# Substitutions in a nanobody against ribonuclease VapC

The starting design is a nanobody that sits on a mostly helical face of the bacterial ribonuclease VapC. All structures and outcomes here are computed, and none has been checked by experiment.

Target: MILVDSSVWIDYFRSADTPQVALLDSLFGRSPIAVGDLIAAEVLQGIRDDREYKLVKKTLEAFDHIDLAGYALAVRASENYRALRAKGVTIRKTIDTLIATRCIEDDLTLLHADRDFHPFTEYLGLKVAYSET

Starting nanobody: QVQLQESGGGLVQAGGSLRLSCAASGRTDSITLVAWFRQTPGKEREFVAAIFWKNGYALYADSVKGRLTISRGNAKNTVSLQMNVLKPDDTAVYYCAALALEDDKTQVYWGQGTQVTVSS

A model of the two together, with the target as the first chain:
Amino acid sequence: MILVDSSVWIDYFRSADTPQVALLDSLFGRSPIAVGDLIAAEVLQGIRDDREYKLVKKTLEAFDHIDLAGYALAVRASENYRALRAKGVTIRKTIDTLIATRCIEDDLTLLHADRDFHPFTEYLGLKVAYSET
Amino acid sequence: QVQLQESGGGLVQAGGSLRLSCAASGRTDSITLVAWFRQTPGKEREFVAAIFWKNGYALYADSVKGRLTISRGNAKNTVSLQMNVLKPDDTAVYYCAALALEDDKTQVYWGQGTQVTVSS
Repeated sequence: MILVDSSVWIDYFRSADTPQVALLDSLFGRSPIAVGDLIAAEVLQGIRDDREYKLVKKTLEAFDHIDLAGYALAVRASENYRALRAKGVTIRKTIDTLIATRCIEDDLTLLHADRDFHPFTEYLGLKVAYSET
Repeated sequence: QVQLQESGGGLVQAGGSLRLSCAASGRTDSITLVAWFRQTPGKEREFVAAIFWKNGYALYADSVKGRLTISRGNAKNTVSLQMNVLKPDDTAVYYCAALALEDDKTQVYWGQGTQVTVSS
């Protein structure tokens, strides 16, 4: 199962020409795609137009949903944050720690376009979707 | 600019079938997905189905699953909505919509609609 970060969803709906958008496009119908609850919030809150909002919301509703909010995961995410800080890395956004921790615990692969995830892959075993042959 | 034109609406008996088409023109390379909505008088437009433009992956409202099929059409830059086992409740104006990029902003473009009437 692939969890897709908000950065890739936003780029996808904007038809951006990026490797991550091309990879997401290739995964539909071939791999289970998931939307995190907080990821959906980030994508939808950025939409000003009501018609666009309704269309994107309905689109996201059709994928598998994963909870990124919750006390137990928040505690585990804080532990991962602290482990990275001990390696000299400070993660700027709490949502990134929650996303990465859910993926590590549930053995999910993350599709992202945000270098802030690199330390989770390097030190904590986060799996990342790549366009590899 | 993306322009959309629906066709294929009409009158059909309950239990019958109808095939709607949505033809896209203009800057079709900027389209991300195409959707069908429907509207009855006095109500807001209701989502029916969507298809991702490049890969053909389809999404459906729960109310239409198993009866309606969205696909890329045979003609270039078209999307089809195959409607089977039609019910009087399916009577509506059917609109296609496209999510597309214009000048670094996403836009939603609408067709003019095609009437579907299902008689009991």

Numbering is sequential along each chain, not an antibody scheme. In CDR1, T32 and L33 meet target F13. In CDR2, F52, N55 and Y57 gather around target F28, while L59 rests on target T59 and A62. CDR3 reaches target F13, R14, R51 and E52, and framework residues F37 and F47 lean on target L55 and K58.

Each step starts from the baseline, meaning the best design so far.

## Step 1: T to E at position 32, L to F at 33, F to K at 52

Predicted affinity falls sharply, and the baseline stays. The original residues cover a hydrophobic stretch that includes target Y12, F13 and F28. Burying charges there is probably costly, but the variant has no reliable pose and the substitutions cannot be judged separately.

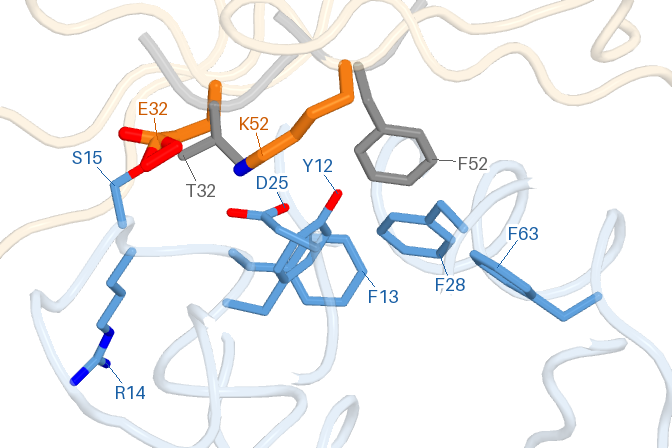
T to E at position 32 and F to K at 52 near target Y12, F13 and F28, with old side chains gray, new ones orange and target residues blue. Only one of the repeated predictions is pictured each time, with dashes for its possible hydrogen bonds; the text goes by what most predictions agree on, which may be fewer bonds.

## Step 2: N to T at position 55

The ranking hardly moves, so asparagine stays. It hydrogen bonds to target D25 and touches target F28, whereas threonine only rests against D25. Those hydrogen bonds appear dispensable, perhaps because water can replace them.

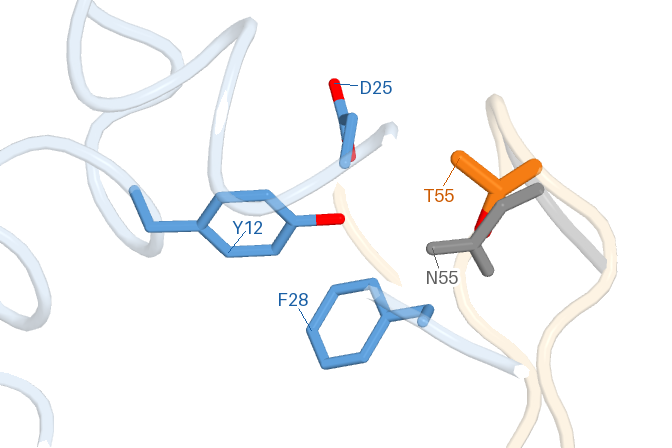
N to T at position 55, beside target D25 and F28.

## Step 3: T to I at position 32, N to S at 55

This pair is predicted to bind better and becomes the baseline. Isoleucine gives up threonine's hydrogen bonds to target F13 and S15 but keeps the packing on Y12 and F13. Serine touches target F28 and lets go of D25. A nonpolar side chain plausibly suits the aromatic rings beside position 32, though neither substitution is tested alone.

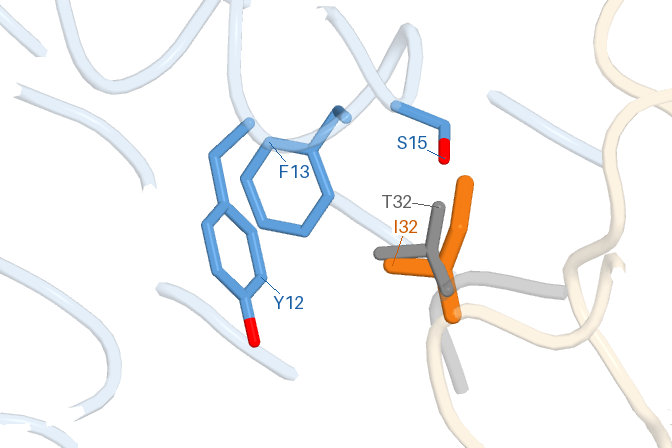
T to I at position 32, with target Y12, F13 and S15.

## Step 4: L to N at position 33, F to Y at 52, L to A at 101

The variant ranks far lower and is dropped. In the baseline, binder L33 touches target L55, binder F52 sits among target Y12, F28 and F63, and binder L101 meets target S15. Adding polar groups to greasy contacts may be the problem, but the new placement is too uncertain to tell.

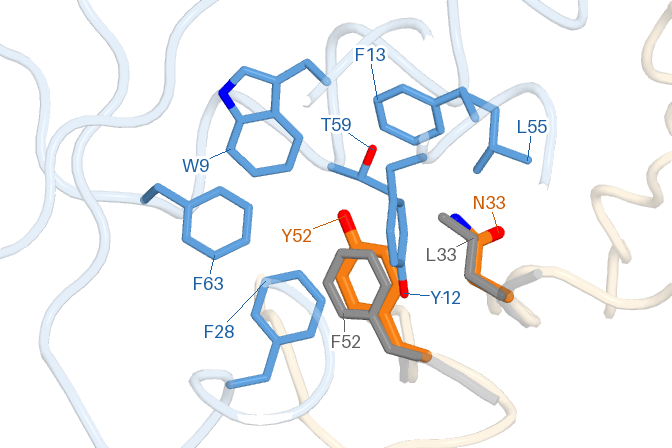
F to Y at position 52 and L to N at 33, with target F13, F28, L55 and F63.

## Step 5: I to V at position 32, S to R at 55, L to D at 99

By the model, this design is much less likely to bind, and the baseline holds. Binder L99 lies against target F13 and E52, so aspartate could both lose packing and repel the glutamate. Without a trustworthy pose, the smaller valine and bulky arginine remain suspects too.

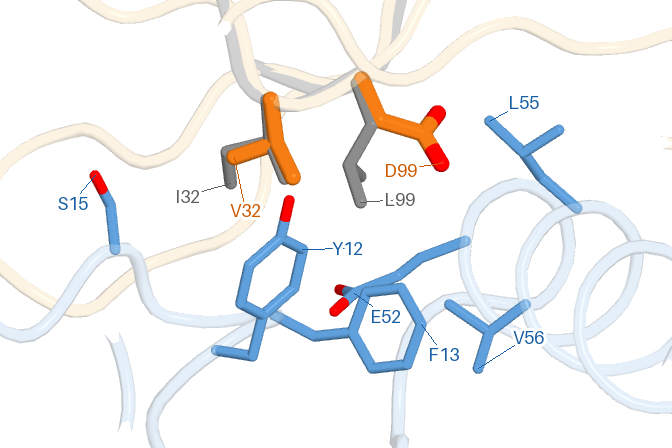
L to D at position 99 and I to V at 32, overlaid on the baseline pose near target Y12, F13 and E52.

## Step 6: F to W at position 52, Y to K at 57

These substitutions are expected to hurt badly and are not kept. Both original rings contact target F28 and F63. Tryptophan may crowd that patch while lysine replaces a flat surface with a charge, although no dependable structure shows it.

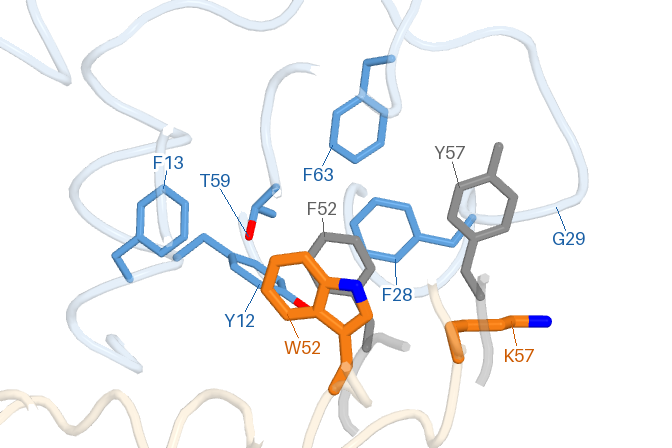
F to W at position 52 and Y to K at 57, around target F28, G29 and F63.

## Step 7: L to I at position 33, Y to I at 57, L to R at 59

Predicted binding is far worse, leaving the baseline in place. Binder L59 normally covers target T59, A62 and F63, an uncharged surface that probably suits arginine poorly. The isoleucines could also disturb packing on target L55 and F28. The model cannot place this variant with confidence.

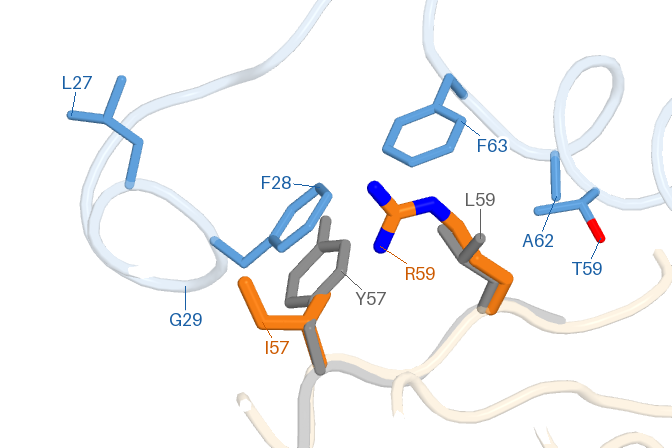
L to R at position 59 and Y to I at 57, laid onto the baseline pose beside target F28, A62 and F63.

## Step 8: K to N at position 54, L to W at 59

The pair ranks far below the baseline and is discarded. Binder K54 only grazes target D25, so suspicion falls on tryptophan being too large for the spot by target A62 and F63. There is no firm pose to confirm this.

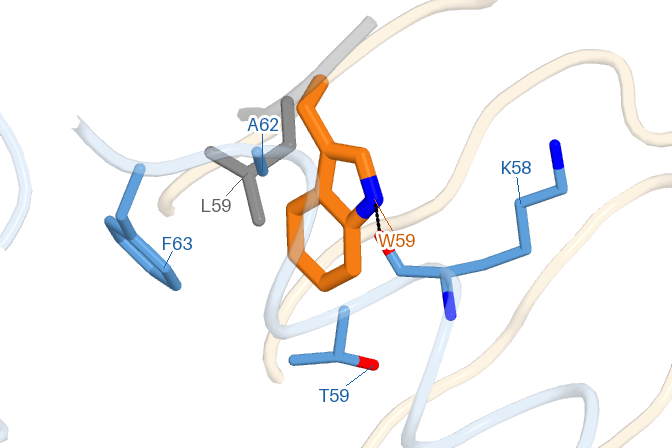
L to W at position 59, near target T59, A62 and F63.

## Step 9: F to L at position 52

Predicted affinity rises, and leucine joins the baseline. Phenylalanine touches target Y12, F28, T59 and F63, while leucine keeps only F28. Binder L33 gains target T59, but other packing is lost, including binder Y57 on target F63. Leucine may fit with less strain, though the contacts alone do not explain the gain.

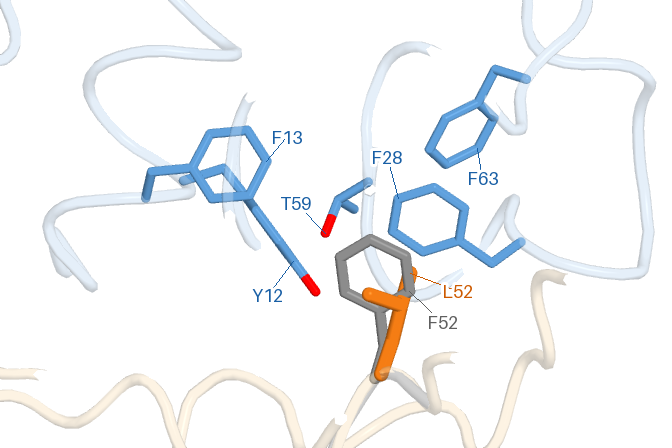
F to L at position 52, among target Y12, F28, T59 and F63.

## Step 10: L to Q at position 99

The design is predicted to bind worse, so leucine stays. Glutamine trades packing on target E52 for hydrogen bonds to E52 and the target F13 backbone. These may not repay the cost of stripping water from the amide.

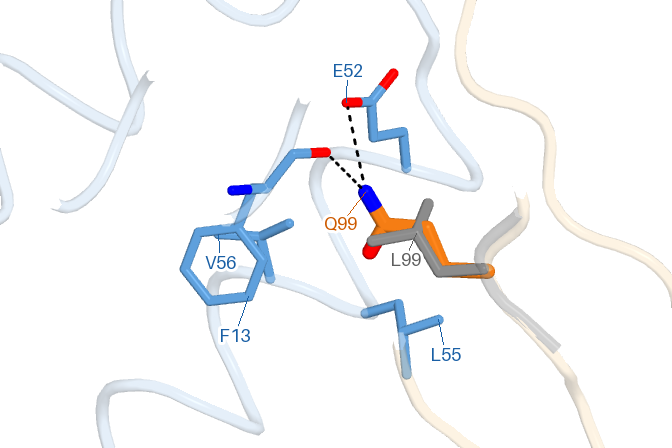
L to Q at position 99, with target F13 and E52.

## Step 11: L to W at position 52, L to Y at 101

Modelled affinity falls steeply, and neither substitution is kept. Tryptophan reaches beyond target F28 to W9, Y12, F13, T59 and F63, and tyrosine adds target R14 to the contact with S15. A broader footprint need not be a better fit. Crowding at position 52 would agree with step 6, but tryptophan is not isolated in either case.

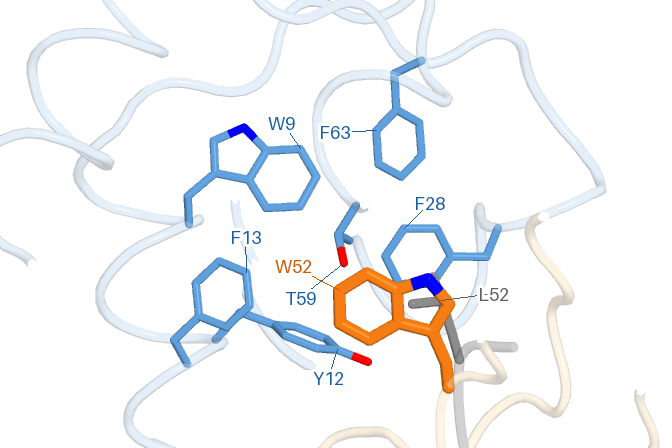
L to W at position 52, with target W9, Y12, F13, F28 and F63.

## Step 12: T to S at position 106

Predicted binding is essentially unchanged, and threonine remains. Its hydrogen bond to target E52 gives way to one from serine to the target F13 backbone, apparently an even trade.

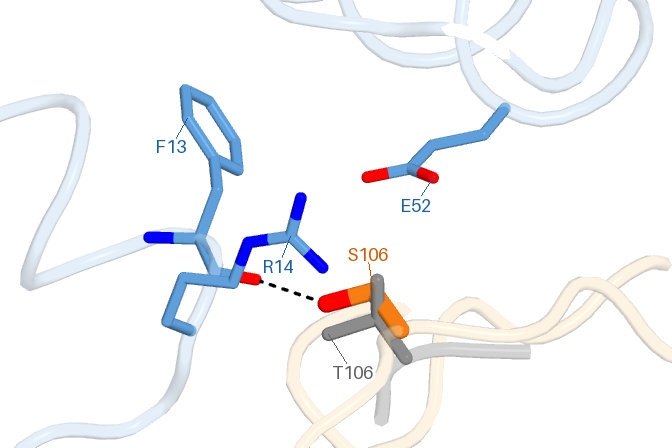
T to S at position 106, near target F13 and E52.

## Step 13: A to L at position 98, L to D at 99

This combination ranks much lower and is set aside. Binder A98 only brushes target L55, and leucine there finds no lasting contact. Aspartate at 99 touches target L55 but puts its negative charge close to target E52. Repulsion is a likely contributor, and binder I32 also loses target Y12.

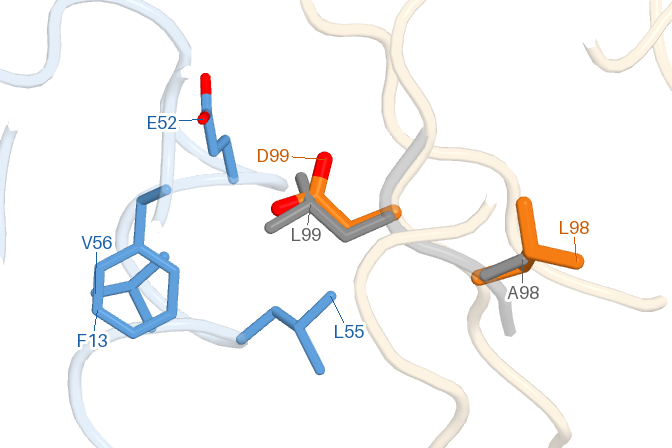
L to D at position 99 and A to L at 98, with target E52 and L55.

## Step 14: L to Q at position 59, V to D at 108

Binding becomes far less likely by the model, so the baseline stands. Binder L59 covers target A62 and F63, and binder V108 lies on target R51, E52 and L55. Polar replacements probably weaken both patches, and aspartate may repel E52, but the pose is unresolved.

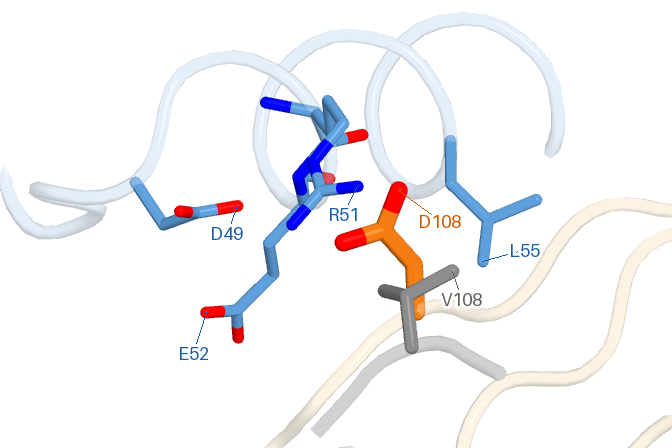
V to D at position 108, beside target R51, E52 and L55.

## Step 15: G to R at position 56, L to R at 101, T to N at 106

Together these are expected to help, and all enter the baseline. Where binder L101 touches target S15, arginine also lies along target R14 and hydrogen bonds to its backbone. Asparagine keeps threonine's bond to target E52 and adds one to the target F13 backbone. Position 56 makes no steady contact before or after. The new backbone bonds are a plausible cause, but the credit belongs to the set.

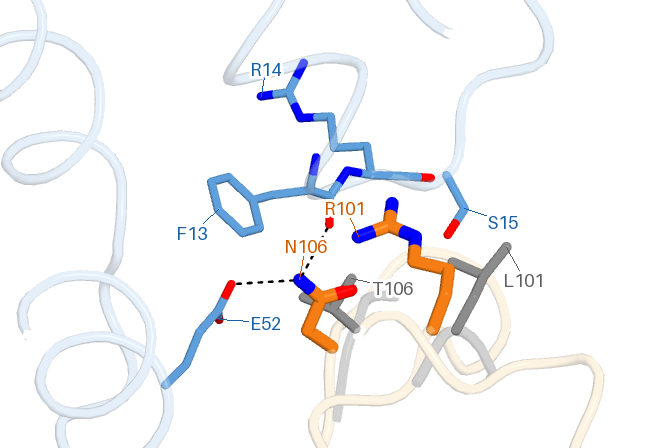
T to N at position 106 and L to R at 101, with target F13, R14, S15 and E52.

## Step 16: L to A at positions 33 and 52

Predicted affinity drops heavily, and both leucines stay. Binder L33 contacts target L55 and T59, and binder L52 contacts target F28. No convincing pose emerges, presumably because alanines leave too much of that space empty.

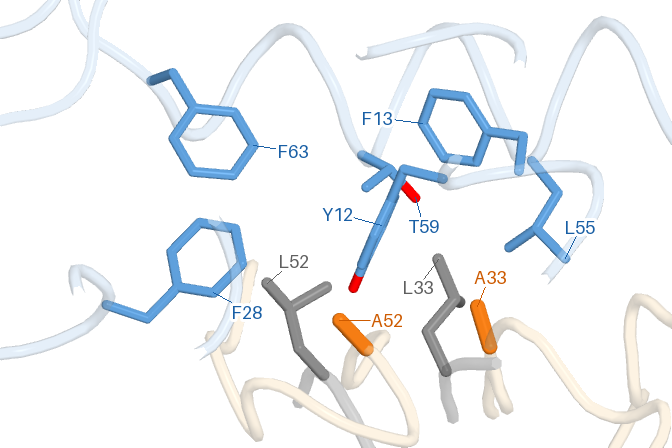
L to A at positions 52 and 33, near target F28, L55 and T59.

## Step 17: Y to E at position 57, R to Y at 101, V to N at 108

The variant is predicted to bind much worse and is not carried forward. Glutamate still touches target F28 and G29, but brings a charge to a nonpolar spot. Tyrosine loses the bond to the target R14 backbone. Asparagine bonds to target D49 while giving up E52 and L55. Binder R45 also ends up near the like-charged target R51, so the damage may have several sources.

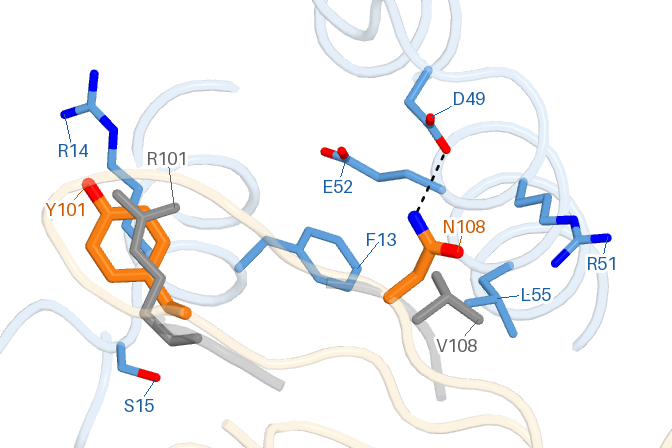
V to N at position 108 and R to Y at 101, with target R14, D49, R51 and E52.

## The resulting design

The best design comes from step 15 and ranks far above the start, with a confidently predicted interface. It carries I32, L52, S55, R56, R101 and N106.

Final sequence: QVQLQESGGGLVQAGGSLRLSCAASGRTDSIILVAWFRQTPGKEREFVAAILWKSRYALYADSVKGRLTISRGNAKNTVSLQMNVLKPDDTAVYYCAALAREDDKNQVYWGQGTQVTVSS

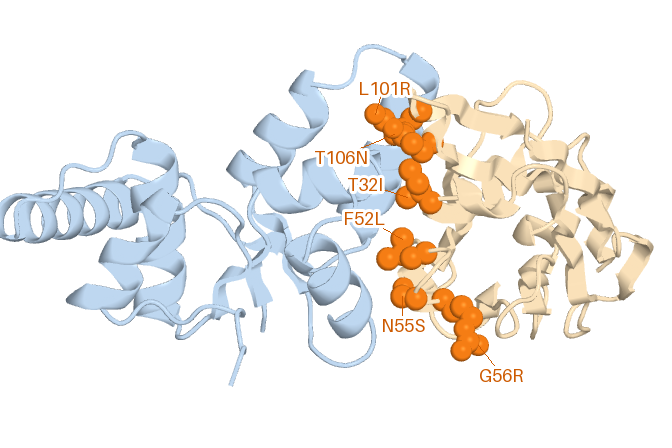
The whole final complex, with the target pale blue, the binder pale orange and side chains that differ from the start as orange spheres.

## What this target wants from a binder

The predictions favor a hydrophobic core of moderately sized side chains: binder I32 on target Y12 and F13, L33 on target L55 and T59, and L52 and Y57 on target F28. Binder L59 covers target A62 and F63, L99 meets target F13, and V108 lies along target R51, E52 and L55. The cleanest evidence is for leucine, which beats phenylalanine at position 52 and glutamine at 99 in single substitutions.

Beside that core, the favored design uses polar side chains at 101 and 106 to hydrogen bond with target E52 and the backbone of target F13 and R14. Bonds from position 55 to target D25 seem optional.

The predictions disfavor charges in the core, aspartate near target E52, tryptophan at binder positions 52 or 59, and shrinking 33 and 52 together to alanine. Those warnings come from combined substitutions, so they are less certain for any one position.